Minibinder variants against a staphylococcal TetR protein

An arginine, projecting from a helix among leucines, isoleucines and phenylalanines, was the most distinctive residue of this site. The target was a Staphylococcus transcriptional regulator with a Firmicutes-type TetR C-terminal domain, and the binder was a 64-residue design with two helices. All structures were modelled, and all effects on binding were predicted by scoring those models rather than measured.

Target: MMINIILLSEIEEILTHLYEERQKIDQQFAKEDMLNVEVFQQLFEVLEPYSETIRLLLGHNGDSSFEMKIKNEIGKRFINLGELHHVSKVREDLVKEYLYVILIKTFQYWSANKDSIDVREVASTMRDIQLKGIRKTIGL

Starting binder: SRRRWEYRDIDNYEDFLEYFQEFLRDFFEDALDDGDDGIASYFYVAFLSLFGDLAIIIIEVLSS

Each mutant was built on the best binder so far, the reference, and compared with it.

1. Methionine in place of Arg3 left the prediction about level. The binder's loop arginine had only grazed target Ala30, and methionine found no steady partner, so little was at stake.

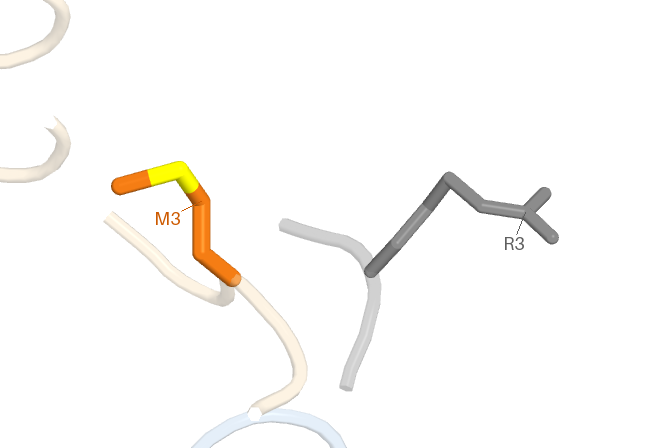
Methionine (orange) in place of Arg3 (gray), old binder overlaid on the new pose, with no target residue (blue in other close-ups) near enough to draw. Throughout, dashed lines are the polar contacts of just the one model drawn; the description keeps to bonds found in a majority of the models.

2. Methionine in place of Phe47 and phenylalanine in place of Ala55 scored much like the reference. Methionine kept the same target neighbours, including Leu99 and Ile102, while the new ring reached target Ile14 and Tyr50. Contacts lost elsewhere may have offset the added packing.

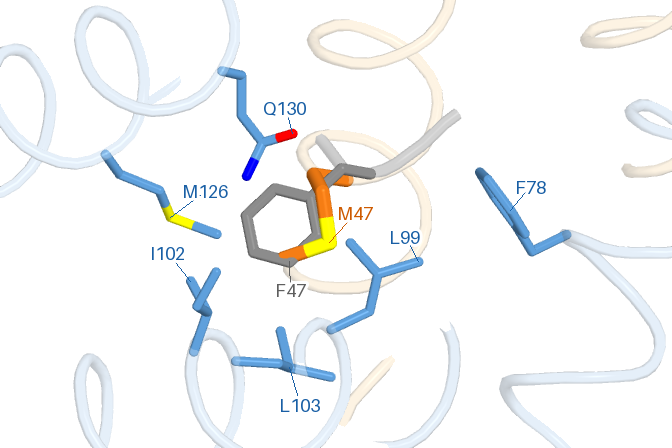
Methionine in place of Phe47, with target Phe78, Leu99, Ile102, Leu103, Met126 and Gln130.

3. Arginine in place of Tyr19, with methionine in place of Ala40, came out far behind in the prediction. The tyrosine had hydrogen-bonded to target Asp26, and the alanine had brushed target Leu131. The mutant could not be placed reliably, and neither mutation could be singled out.

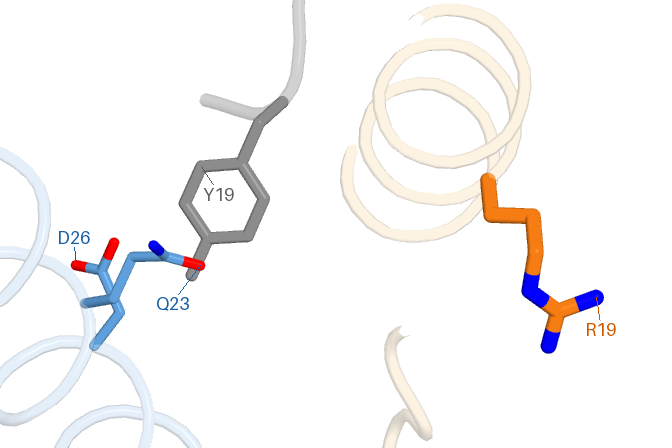
Arginine in place of binder Tyr19, overlaid on the reference pose, with target Gln23 and Asp26.

4. Arginine in place of Ile57 lowered predicted affinity sharply. The isoleucine, on the second helix, had rested against target Ile70 and Glu73. No convincing complex emerged, suggesting that this spot needed compact hydrophobic packing despite the nearby acid.

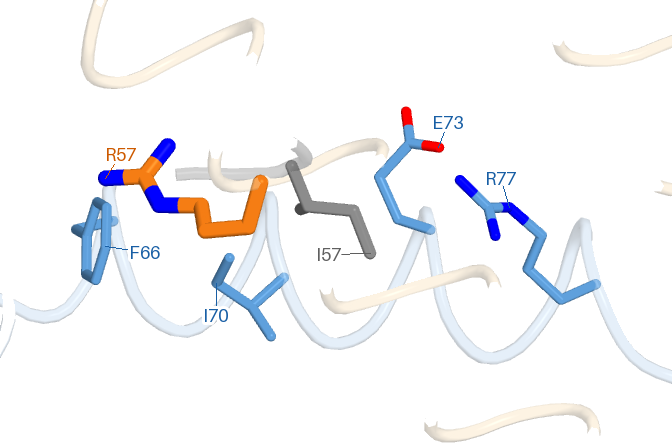
Arginine in place of Ile57, overlaid on the reference pose, with target Phe66, Ile70, Glu73 and Arg77.

5. Threonine in place of Phe16 and arginine in place of Leu48 were far inferior by the score. The phenylalanine had lain against target Tyr19 and Arg22, the leucine against target Phe29, Phe40 and Leu43. Losing a ring or burying a charge could explain why the binding mode became uncertain.

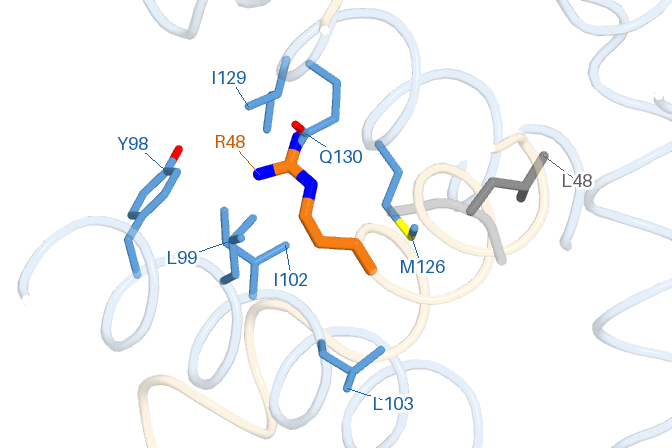
Arginine in place of Leu48, overlaid on the reference pose, with target Tyr98, Leu99, Ile102, Leu103, Met126, Ile129 and Gln130.

6. Phenylalanine in place of Gly52 and alanine in place of Leu62 gave much higher predicted affinity, and both entered the reference. Glycine had scarcely reached the target, whereas the ring nestled among its Leu18, Arg22, Leu43, Val46 and Leu47. Alanine kept target Leu57 but lost Ile3. Filling a hydrophobic hollow was a plausible explanation, though the mutations were not separated.

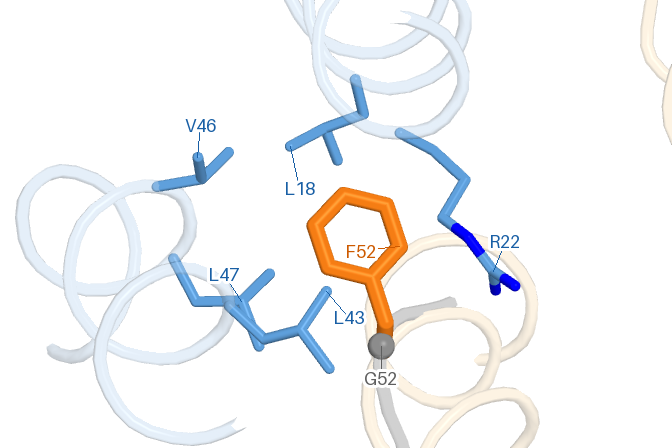
Phenylalanine in place of Gly52, with target Leu18, Arg22, Leu43, Val46 and Leu47.

7. Phenylalanine in place of Arg2 and glutamate in place of Asp30 made no real difference to the score. Glutamate preserved the salt bridge to target Lys31, while binder positions 2 and 26 let go of that lysine, apparently at little cost.

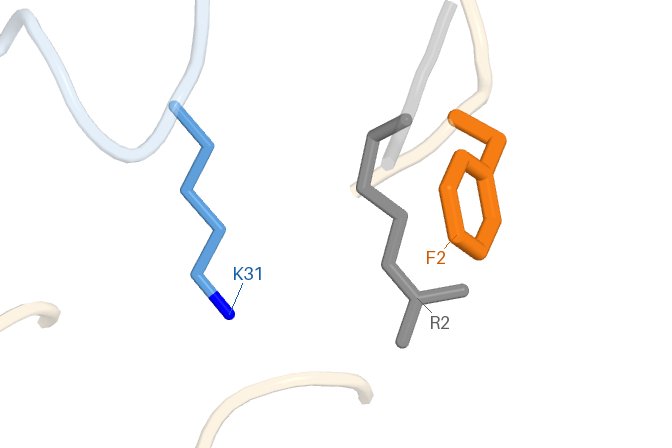
Phenylalanine in place of Arg2, with target Lys31.

8. With tyrosine in place of Asp30 and glutamate in place of Ile56, predicted affinity was far lower. The aspartate had paired with target Lys31, and the isoleucine had covered target Leu15, Leu18 and Tyr19. A carboxylate probably suited that greasy patch poorly, but no dependable model was available to apportion the loss.

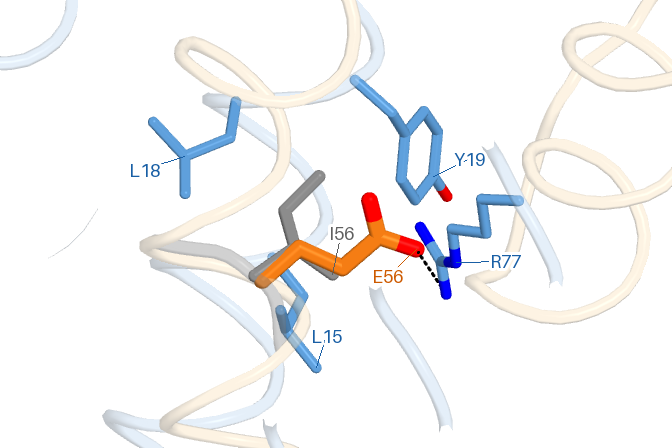
Glutamate in place of Ile56, overlaid on the reference pose, with target Leu15, Leu18, Tyr19 and Arg77.

9. Arginine in place of Trp5 and leucine in place of Ala62 fell far behind in the prediction. The binder's loop lost the tryptophan's packing against target Asp26 and its backbone hydrogen bond to Gln27, and binder Tyr13 disengaged from target Glu73 and Arg77. Leucine added contact with target Phe66, so the loop seemed the likelier cause.

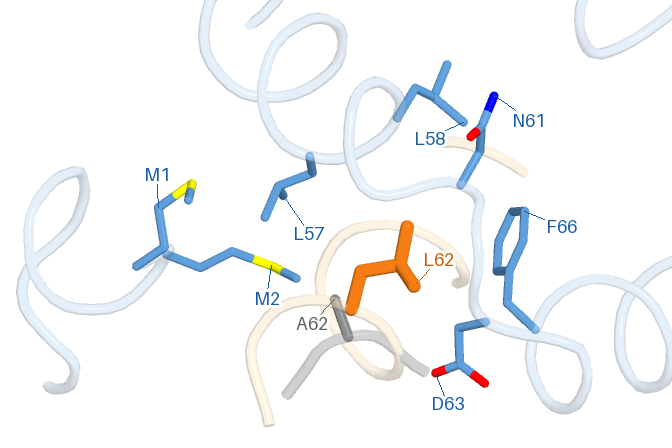
Leucine in place of Ala62, with target Met1, Met2, Leu57, Leu58, Asn61, Asp63 and Phe66.

10. Leucine in place of Ala46 was superior by the score and was carried forward. Either side chain met target Phe78 from the second helix, but the larger leucine presumably covered that ring more fully. Binder Ala62 also gained contact with target Phe66.

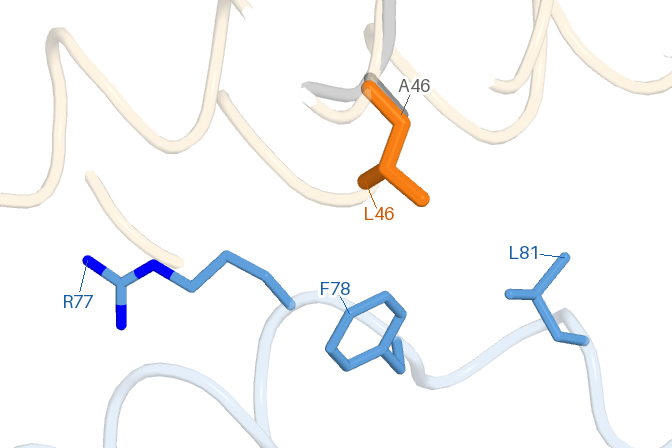
Leucine in place of Ala46, with target Arg77, Phe78 and Leu81.

11. Aspartate in place of Phe20 and leucine in place of Ala62 came out ahead in the prediction, giving a new reference. Where the first-helix phenylalanine had leaned on target Arg77, aspartate formed salt bridges with it and target Arg22. Leucine kept alanine's target partners, Leu57 and Phe66. Charge pairing probably helped, although the aspartate was not tested alone.

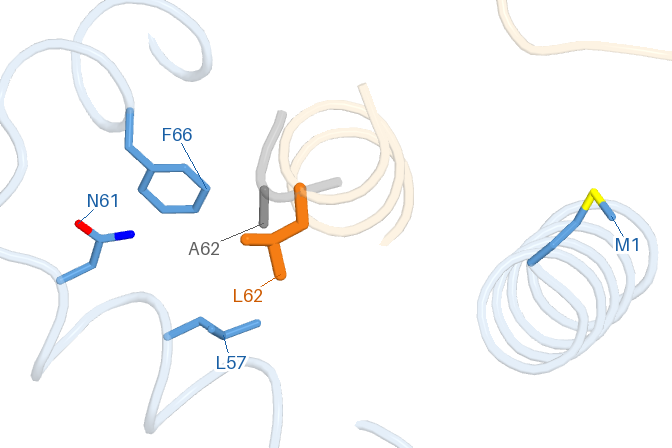
Leucine in place of Ala62, with target Met1, Leu57, Asn61 and Phe66.

12. Prolines in place of Tyr7 and Leu48 lowered predicted affinity. The loop tyrosine's hydrogen bond to target Glu20 disappeared, and binder position 48 kept target Phe40 but lost Leu43. Lacking a backbone amide hydrogen, proline may also have strained the second helix.

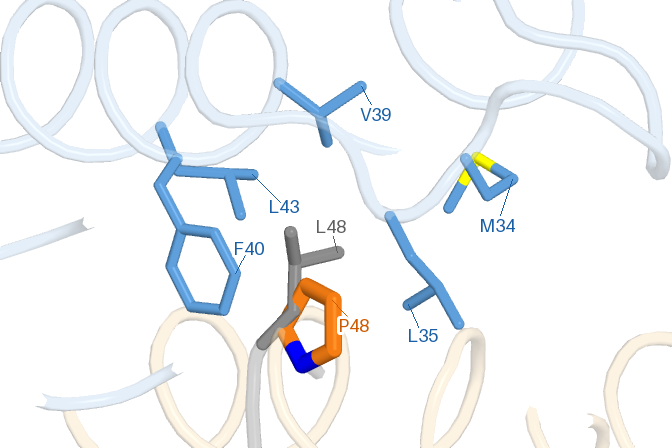
Proline in place of Leu48, with target Met34, Leu35, Val39, Phe40 and Leu43.

13. Arginine in place of Phe28 proved inferior by the score. The ring had sat against target Asn80, Glu83 and Leu84. Arginine paired with that glutamate, but binder Arg25 lost its bonds to target Asn80 and Glu83, so aromatic packing seemed to have been spent merely on moving a salt bridge.

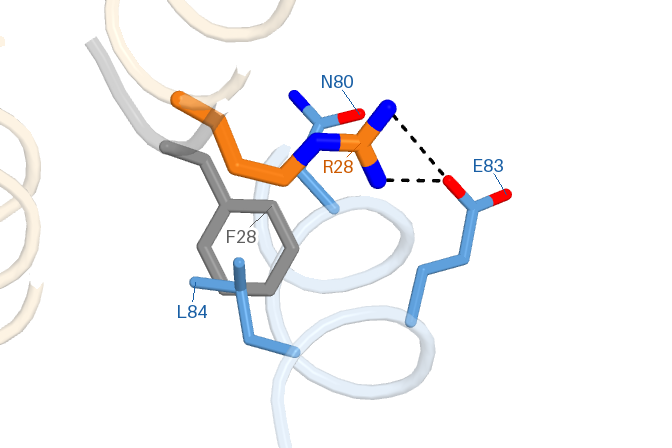
Arginine in place of Phe28, with target Asn80, Glu83 and Leu84.

14. Tyrosine in place of Arg2 and aspartate in place of Tyr13 gave far lower predicted affinity. The arginine's salt bridge to target Asp33 vanished, as did the old tyrosine's hydrogen bonds to target Glu73 and Arg77. Aspartate kept only the backbone bond to target Tyr19, perhaps being too short and repelled by the glutamate.

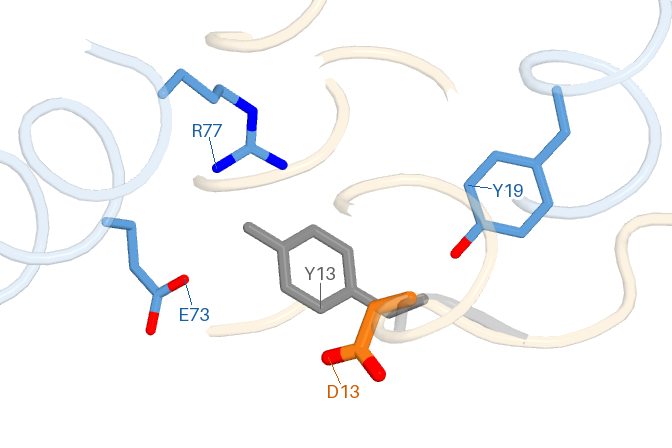
Aspartate in place of Tyr13, with target Tyr19, Glu73 and Arg77.

15. Asparagine in place of Ser1 and valine in place of Tyr44 roughly tied with the reference in the prediction. The binder's terminus hardly engaged either way. Valine still reached target Leu35, Phe40 and Arg127, exchanging Gln130 for Leu131, so a ring appeared unnecessary.

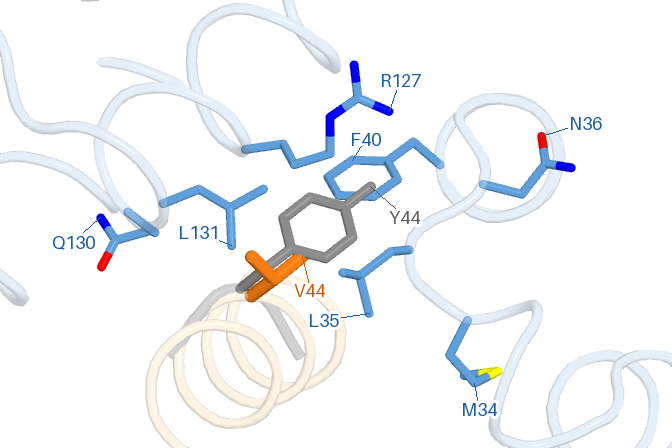
Valine in place of Tyr44, with target Met34, Leu35, Asn36, Phe40, Arg127, Gln130 and Leu131.

16. Aspartate in place of Phe52 was greatly inferior by the score. It gained a salt bridge to target Arg22 but abandoned target Leu18, Leu43, Val46 and Leu47. This lone mutation argued that the hollow needed hydrophobic bulk more than a complementary charge.

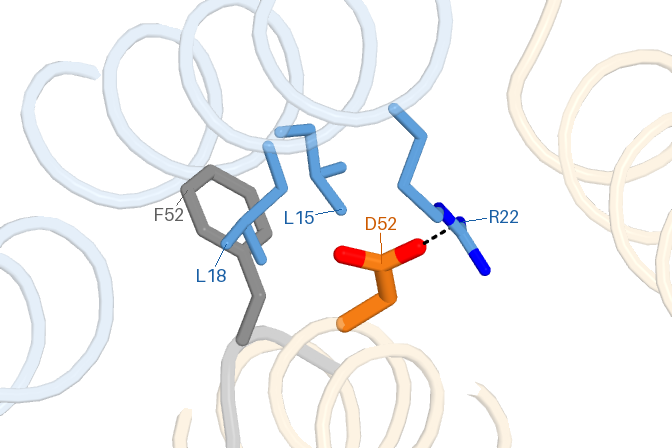
Aspartate in place of Phe52, old binder overlaid on the new pose, with target Leu15, Leu18 and Arg22.

17. Tyrosine in place of Arg3 and leucine in place of Ser63 left predicted affinity essentially unchanged. Removing the arginine cost a backbone hydrogen bond with target Lys31 but also separated like charges, possibly an even trade. Leucine touched target Ile11, as serine had.

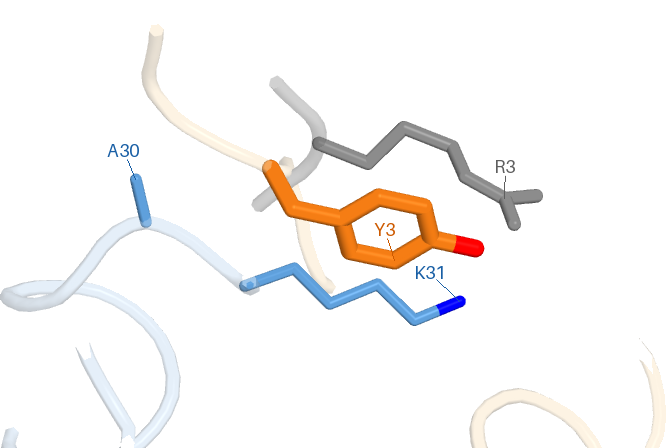
Tyrosine in place of Arg3, with target Ala30 and Lys31.

18. Histidine in place of binder Tyr19 and arginine in place of Gln21 came out behind in the prediction. Histidine lost the tyrosine's hold on target Gln23 and Asp26. Arginine gave up glutamine's hydrogen bond to the backbone of target Lys76 and only skimmed Ile79. Either loss could have loosened the first helix's grip.

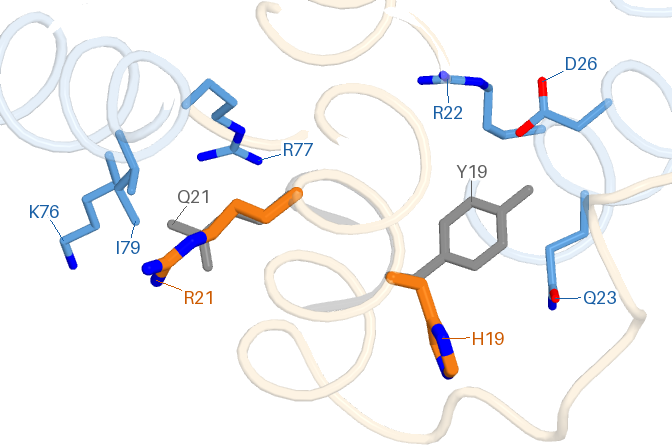
Arginine in place of Gln21 and histidine in place of Tyr19, with target Arg22, Gln23, Asp26, Lys76, Arg77 and Ile79.

The best design was mutant 11, far ahead of the start in the prediction and with a confidently modelled interface. It carried Asp20, Leu46 and Phe52, with position 62 back to its starting leucine.

Final binder: SRRRWEYRDIDNYEDFLEYDQEFLRDFFEDALDDGDDGIASYFYVLFLSLFFDLAIIIIEVLSS

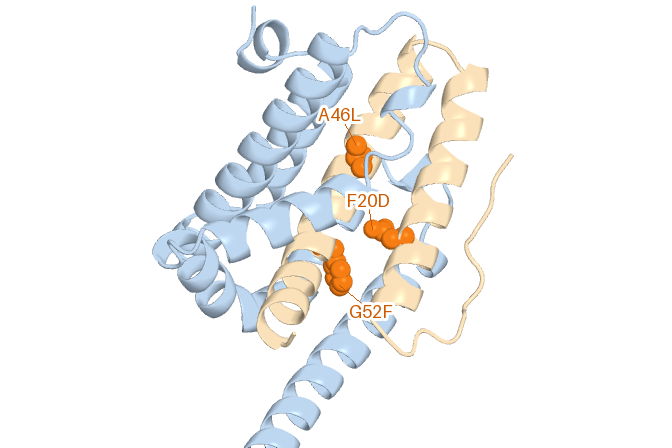
The final complex, target pale blue and binder pale orange, with side chains that differ from the start as orange spheres.

Against this target, the predictions favored a broad hydrophobic face on the binder's second helix: phenylalanine at 52 beside target Leu18 and Leu43, leucine at 46 against target Phe78, and aliphatic side chains at 57 and probably 48 and 56. Target Arg22 and Arg77 appeared best served by acids at binder positions 20 and 53. On the first helix, the predictions favored phenylalanine at 28 and, on evidence from paired mutations, tyrosines at 13 and 19. Binder positions 1, 3, 44 and 63 tolerated the replacements tried. The things to avoid appeared to be charges on the hydrophobic face, proline within the second helix, and giving up a well-packed ring for a salt bridge.